Biochemist: The site is a strand and helix on the small ubiquitin-related modifier, where greasy side chains lie among charged ones. How does a nanobody satisfy both?

The target is: MGENKPETKQEQKGGETINIKVKDQDSNEVHFRVKTTTKFDKIMSAFCEKRGIDKQLTRFIFDGHRLRPDQTPQEVDMEEGDSIDMMLEQVGGSFKL

The starting nanobody is: QVQLVESGGGLVQPGGSLRLSCAASGFTDDNSNDNWVRQPPGKGLEWVSDISVGDGTATYVDSVEGRFTIIRDNDKKMVYLQMTSLKTEDTAVYYCAKDRQMEDFSMIDHEGQGTQVTVSS

Here is the predicted structure of the unmutated complex.
Amino acid sequence: MGENKPETKQEQKGGETINIKVKDQDSNEVHFRVKTTTKFDKIMSAFCEKRGIDKQLTRFIFDGHRLRPDQTPQEVDMEEGDSIDMMLEQVGGSFKL
Amino acid sequence: QVQLVESGGGLVQPGGSLRLSCAASGFTDDNSNDNWVRQPPGKGLEWVSDISVGDGTATYVDSVEGRFTIIRDNDKKMVYLQMTSLKTEDTAVYYCAKDRQMEDFSMIDHEGQGTQVTVSS
Repeated sequence: MGENKPETKQEQKGGETINIKVKDQDSNEVHFRVKTTTKFDKIMSAFCEKRGIDKQLTRFIFDGHRLRPDQTPQEVDMEEGDSIDMMLEQVGGSFKL
Repeated sequence: QVQLVESGGGLVQPGGSLRLSCAASGFTDDNSNDNWVRQPPGKGLEWVSDISVGDGTATYVDSVEGRFTIIRDNDKKMVYLQMTSLKTEDTAVYYCAKDRQMEDFSMIDHEGQGTQVTVSS
């Protein structure tokens, strides 16, 4: 009697789809299904558009580090279910843009 | 924009059943999948289930598969979550949401206040 137990399917990270969350300080969360090669720029823009926030007034934090728009989940080693924190940039004076 | 209103939550005992409802008003996008997500006390948002607008295929997170059923009624503009065999870990605020499809990702953002489900003896 043969025993065939397939290996886990985590051998390829490029192009796989994961579920991630983006949350703000007001306990609002948005769920995203993204490829690990999707650039954060589009995710950040979609989040900010939904919230009516100017993207230039935000920063997005993962694992204690600010994410850049040209990075991808793969490049920062995000995994299924990980969360990104969105925070407002509180720079002096008012923002006009 | 579509407004989605969740209802049907309540207090039930373990092993009990509830049916949650999601009423849509101001429909402007009939081609989006319907989703249920939940937020347990003190925890982040968890995806629960979706139903495809195309062929009606339903998918579920493993912890609820076999116990929950998502149902869409296009004529009534309603989405339901039929929950059975409820467990204390199912305690959460439940939200419905339409997804927003992009070229290589989708966004699921709830807009309603949700409906509280509490499973406790």

Structural biologist: Every structure and binding outcome here is computed, not measured. With each chain numbered sequentially, binder S106 and I108 form backbone hydrogen bonds with the target strand at R33 and H31. Binder F105 and M107 lie between strand and helix, against target F32 and A46, with salt bridges around them.

Biochemist: Call the best design so far the parent. Does I to L at position 108 reduce its affinity?

Structural biologist: Yes, predicted affinity falls. Isoleucine rests against target H31, while this mutant has no reliable docked position. Side-chain shape may matter in this parent.

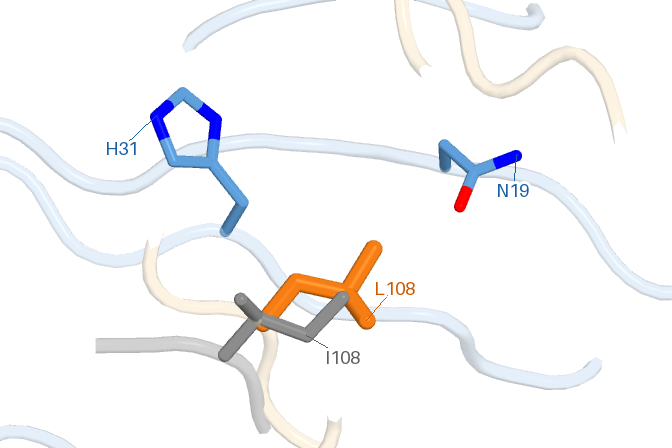
I to L at position 108, with the old side chain gray, the new one orange, and target N19 and H31 blue. Throughout, dashed lines are the polar contacts of just the one model drawn; the text follows the consensus of the predictions, so the two can differ.

Biochemist: Would R to K at position 100, with I to M at position 108, be a gain or a loss?

Structural biologist: A predicted loss. Methionine keeps both contacts with target H31, but lysine drops arginine's salt bridge to target E49, and the binder shifts. Neither mutation can be blamed alone.

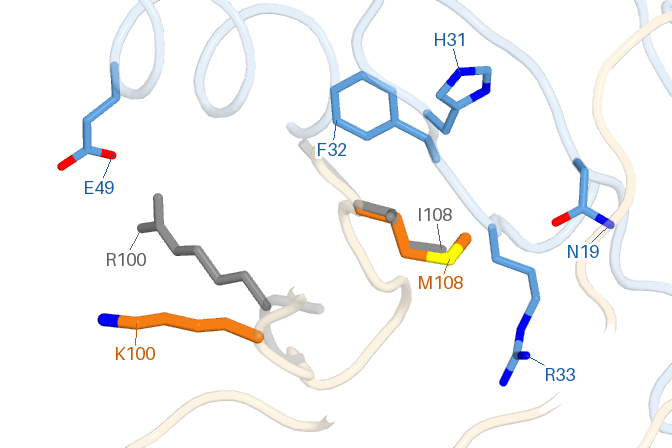
R to K at position 100 and I to M at position 108, with target H31, R33 and E49.

Biochemist: Predict how M to Y at position 102 shifts affinity.

Structural biologist: Upward in the model, so this becomes the parent. Methionine only grazes A46 on the target helix, whereas tyrosine settles against it as the binder repositions. A broad ring plausibly covers that small nonpolar side chain better.

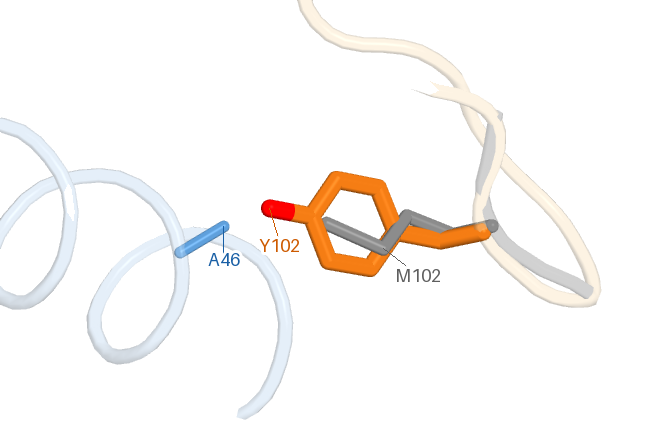
M to Y at position 102, beside target A46.

Biochemist: Which way does binding move with F to E at position 105 and I to Q at position 108?

Structural biologist: Sharply downward, as computed. Phenylalanine contacts target F32, V34, K42, I43 and A46, and isoleucine contacts target H31. The mutant finds no convincing placement, probably because polar groups replace nonpolar packing, though the two effects are inseparable.

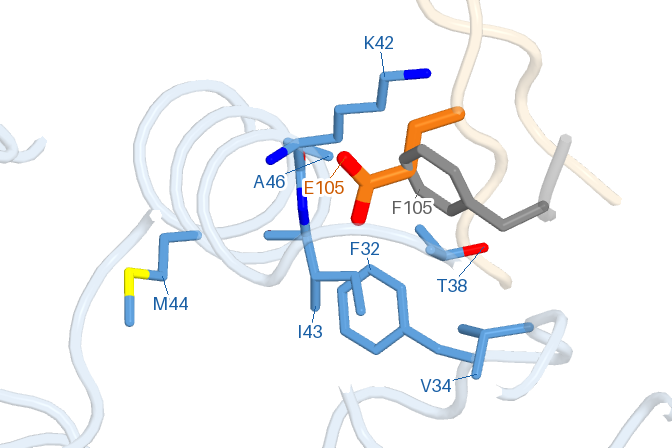
F to E at position 105, overlaid on the parent's pose, with target F32, V34, I43 and A46.

Biochemist: How should I to L at position 108 rank against the current parent?

Structural biologist: Far below it in predicted binding. Leucine retains the backbone bond to target H31 but loses the packing. Binder L45 also loses its hydrogen bond to target E29, and binder W47 leaves target N19, suggesting that the disturbance spreads.

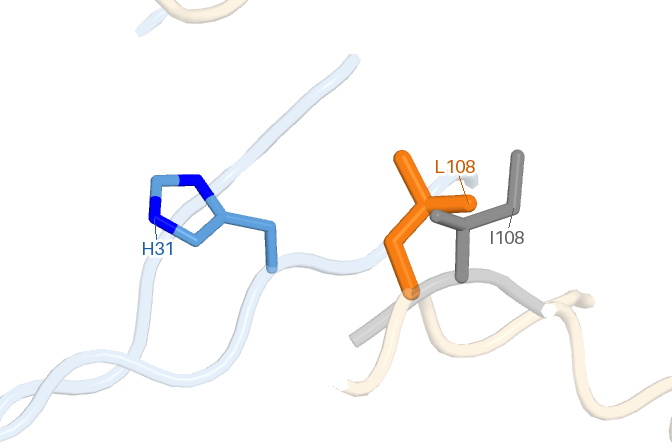
I to L at position 108, with the parent overlaid on the new pose near target H31.

Biochemist: Tell me whether M to I at position 107 affects binding.

Structural biologist: It seems to: modelled binding weakens greatly. Both residues touch target V30, F32 and K50, but the shorter, branched isoleucine misses A46. Elsewhere, contacts with target T38 and I43 disappear, and binder R100 approaches the similarly charged target K50.

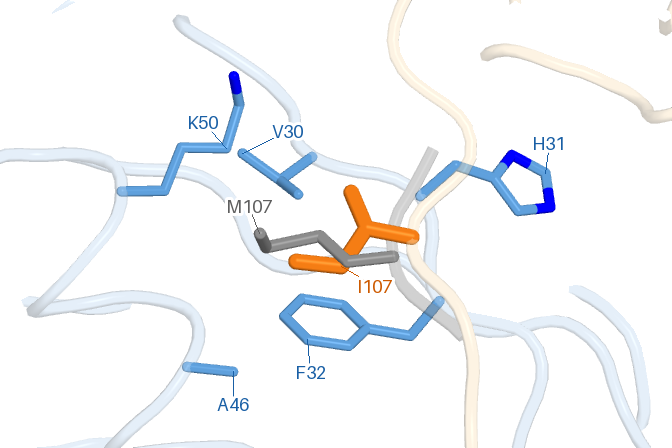
M to I at position 107, among target V30, F32, A46 and K50.

Biochemist: Do Y to R at position 102 and E to D at position 103 reduce affinity?

Structural biologist: Yes, severely, by prediction. Arginine trades packing on target A46 for a salt bridge to E49, while either acid at 103 only brushes target K42. Contacts with target T38 and I43 go too, and the new bridge apparently cannot compensate.

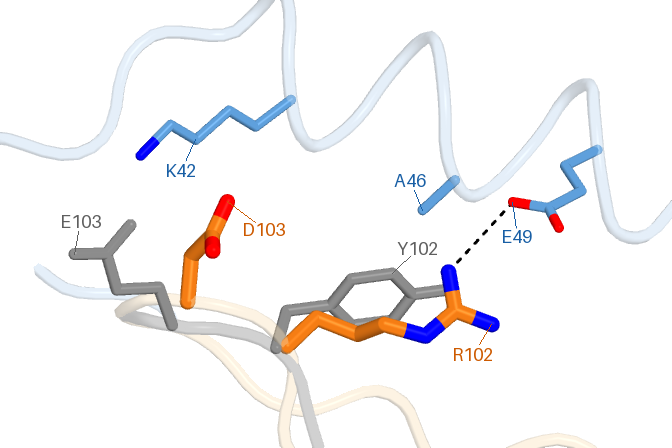
Y to R at position 102 and E to D at position 103, with target K42, A46 and E49.

Biochemist: Is D to R at position 50, with M to V at position 107, a gain or a loss?

Structural biologist: A large computed loss. The salt bridge to target R33 becomes a meeting of positive charges, and valine retains only target F32 among methionine's partners. The binder shifts, losing contacts with target E29 and N19. Either mutation could be responsible.

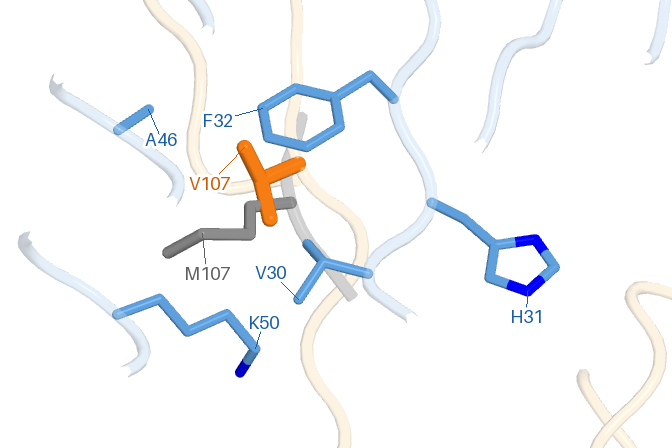
M to V at position 107, among target V30, F32, A46 and K50.

Biochemist: Where do you expect D to Q at position 104 to send affinity?

Structural biologist: In neither direction; predicted affinity is about unchanged, and the parent stays. Glutamine gives up the salt bridge to target K42, keeps the hydrogen bond and packing with T38, and adds a backbone bond to K35. These may balance out.

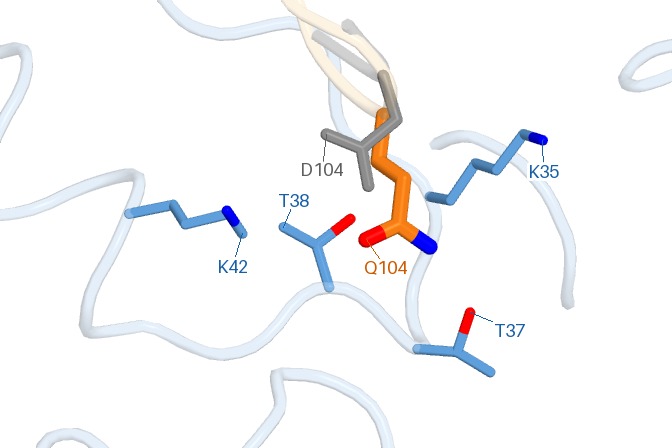
D to Q at position 104, near target K35, T38 and K42.

Biochemist: Which way does binding go with I to Y at position 108?

Structural biologist: Steeply downward in the prediction. Tyrosine keeps the target H31 contacts and adds a hydrogen bond to N19 and packing on R33. But binder L45 and D104 lose hydrogen bonds to target E29 and T38, so accommodating the ring may strain the wider fit.

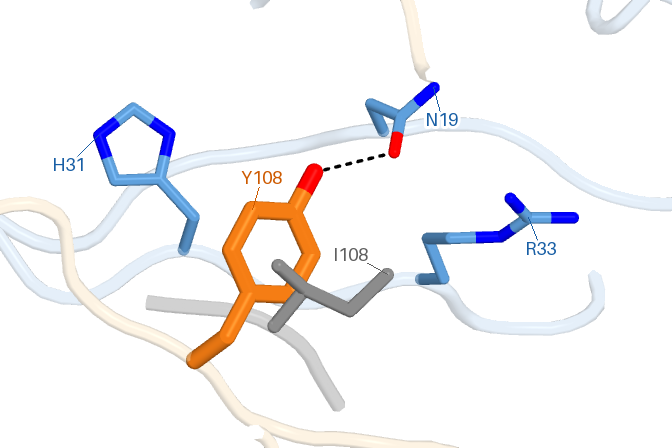
I to Y at position 108, with the parent overlaid on the new pose near target N19, H31 and R33.

Biochemist: Where does D to Y at position 104 rank?

Structural biologist: Below the parent, as modelled. Tyrosine leans on target K42 but has neither the salt bridge to it nor the hydrogen bond to target T38. Packing alone seems a poor substitute.

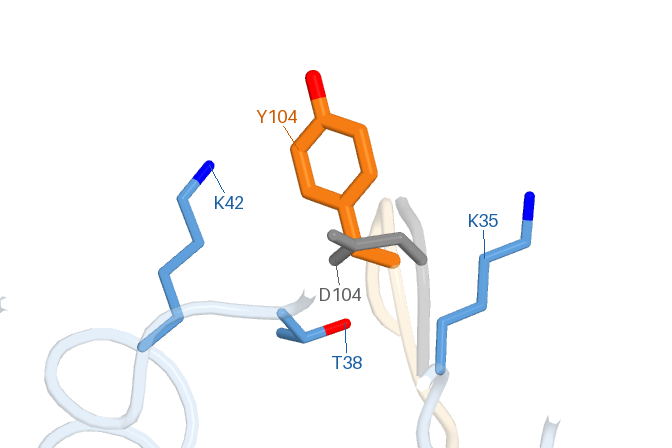
D to Y at position 104, near target K35, T38 and K42.

Biochemist: Does D to E at position 104 affect binding?

Structural biologist: Not appreciably in the prediction, so the parent stands. The longer acid loses target T38 but still pairs with K42, while binder D109 gains contacts with target V30 and R51.

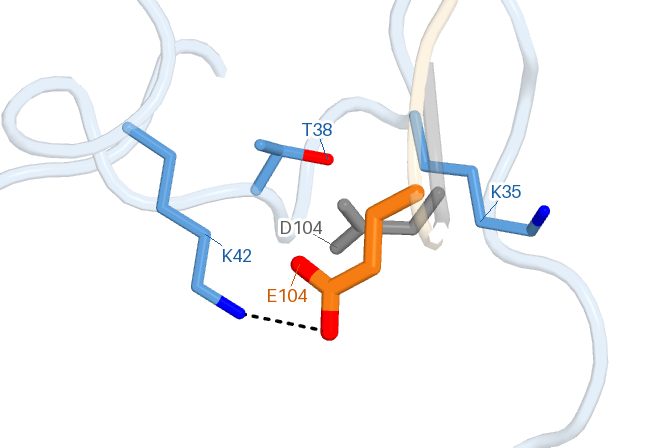
D to E at position 104, near target K35, T38 and K42.

Biochemist: Does F to H at position 105 reduce affinity?

Structural biologist: Yes, expected affinity drops greatly. Phenylalanine fills the patch around target F32, V34 and I43, whereas the histidine mutant cannot be placed with confidence. A smaller, more polar ring probably suits that greasy surface poorly.

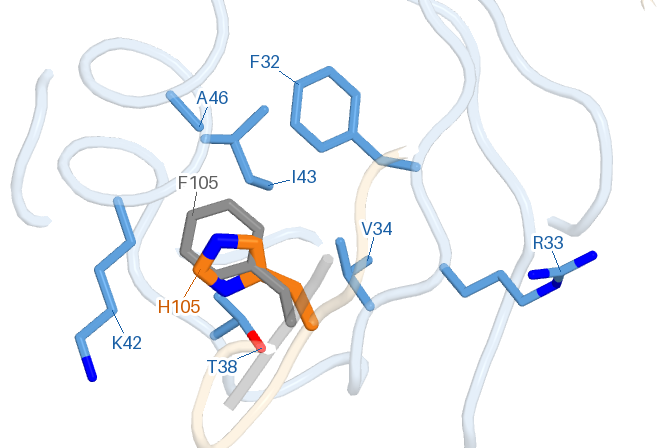
F to H at position 105, among target F32, V34, K42, I43 and A46.

Biochemist: Would D to L at position 109 be a gain or a loss?

Structural biologist: A predicted gain, and this mutant becomes the parent. A salt bridge with target K50 gives way to packing against it, although binder L45 loses its bond to target E29. Lysine has a long hydrocarbon stem, and covering it may be worth more than pairing with its charge.

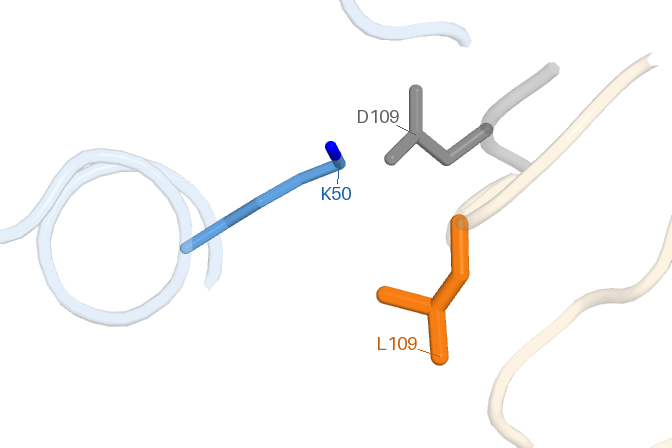
D to L at position 109, beside target K50.

Biochemist: Predict the shift for S to Y at position 106.

Structural biologist: Downward; computed affinity drops. The backbone bond to target R33 survives, and tyrosine adds packing there, so the contacts don't explain the loss.

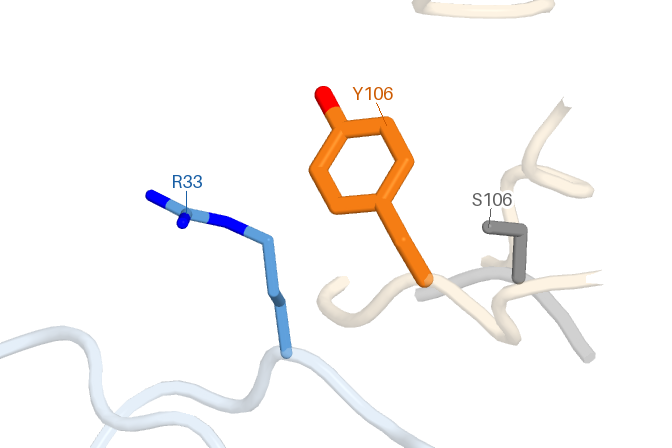
S to Y at position 106, beside target R33.

Biochemist: On this parent, which way does D to E at position 104 move binding?

Structural biologist: Nowhere much; the prediction stays flat, and aspartate is retained. Glutamate preserves the contacts with target T38 and K42, losing only the packing on K35. Across these mutants, a polar link to either T38 or K42 seems sufficient.

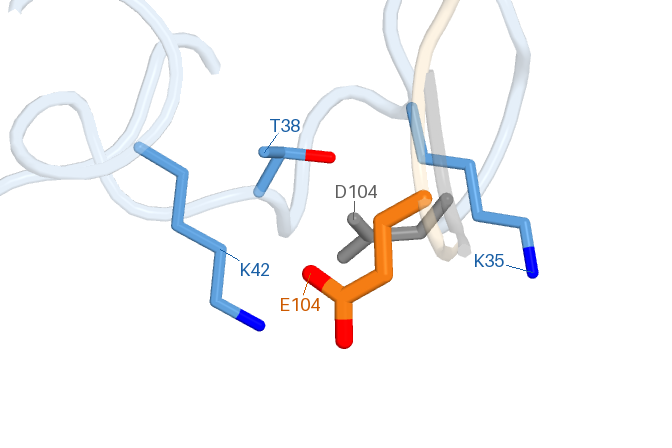
D to E at position 104, with target K35, T38 and K42.

Biochemist: How does S to N at position 106 rank against the parent?

Structural biologist: Below it in modelled binding. Both residues make the backbone bond to target R33, leaving no obvious cause. Since tyrosine also loses, the position may prefer a small side chain.

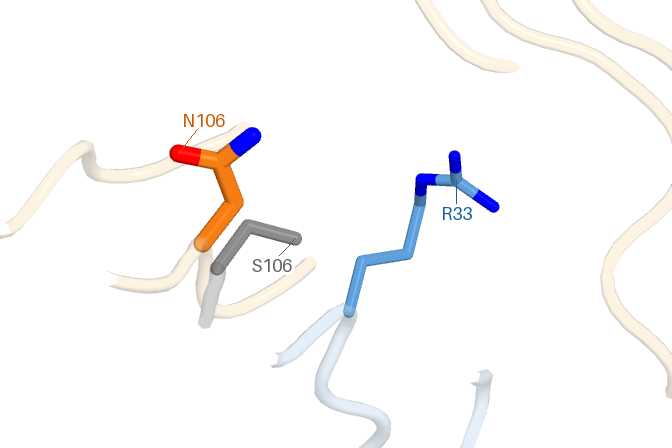
S to N at position 106, with the parent overlaid on the new pose near target R33.

Biochemist: Tell me whether M to R at position 107 affects binding.

Structural biologist: It seems to: predicted binding is far weaker. Methionine nestles among target V30, F32, A46 and K50, while the mutant yields no dependable arrangement. Arginine would presumably put a positive charge into a nonpolar patch beside a lysine.

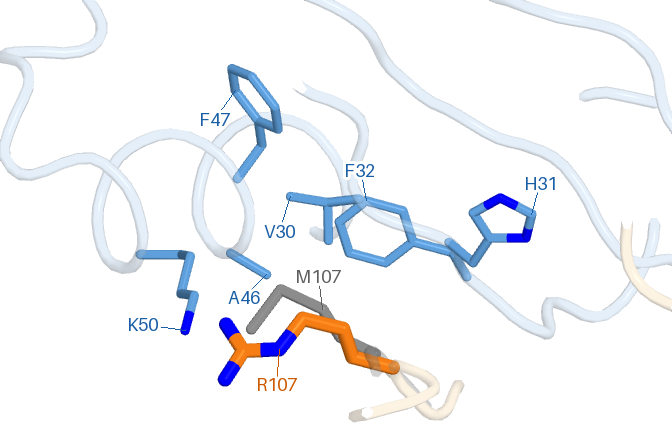
M to R at position 107, among target V30, F32, A46 and K50.

Biochemist: Do G to R at position 54 and I to L at position 108 reduce affinity?

Structural biologist: No, they raise predicted affinity, and both are kept. Neither residue at 54 holds a lasting target contact, and leucine reproduces isoleucine's backbone bond and packing with target H31. The contacts leave the gain unexplained. Leucine alone loses on earlier parents, but neither mutation is isolated on this one, so neither earns the credit.

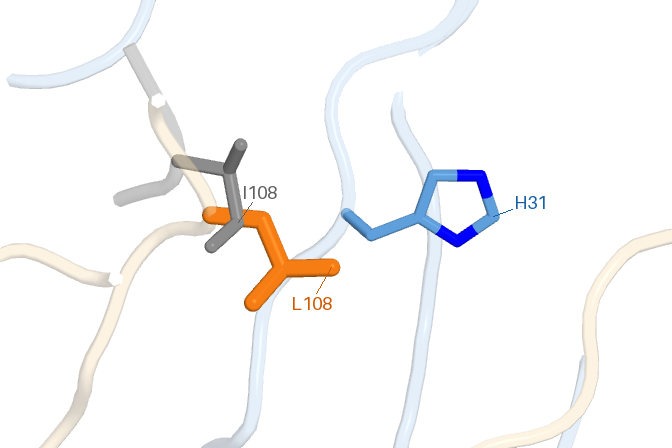
I to L at position 108, beside target H31.

Biochemist: Which design is best overall?

Structural biologist: That mutant, which is predicted to bind far better than the start, with a confidently modelled interface. It carries R54, Y102, L108 and L109.

Its sequence is: QVQLVESGGGLVQPGGSLRLSCAASGFTDDNSNDNWVRQPPGKGLEWVSDISVRDGTATYVDSVEGRFTIIRDNDKKMVYLQMTSLKTEDTAVYYCAKDRQYEDFSMLLHEGQGTQVTVSS

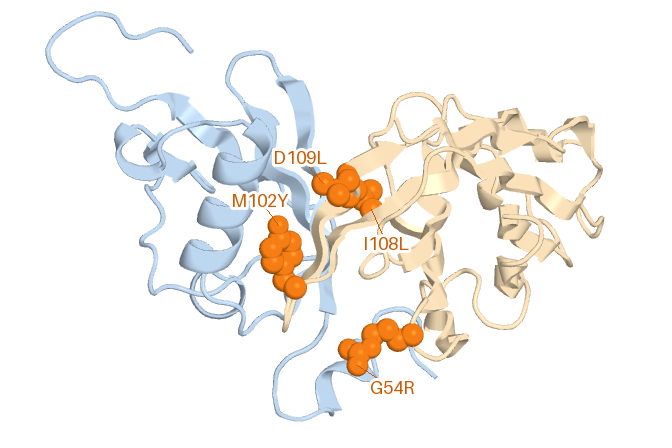
The final complex, with the target pale blue, the binder pale orange and side chains that differ from the start as orange spheres.

Biochemist: So what does this target want from a binder?

Structural biologist: The predictions favor a nonpolar core, with binder F105 and the long, unbranched M107 covering target F32 and A46, alongside backbone pairing from binder positions 106 and 108. They favor small serine at 106, and isoleucine or leucine at 108, with leucine succeeding only in the final combination. Along the target helix, they prefer binder Y102 against A46 and binder L109 against K50, while binder position 104 accepts an acid or glutamine.

They disfavor polar replacements at 105, branching or positive charge at 107, and tyrosine at 104, 106 or 108. Extra contacts alone do not assure better predicted binding, especially when existing ones are lost elsewhere.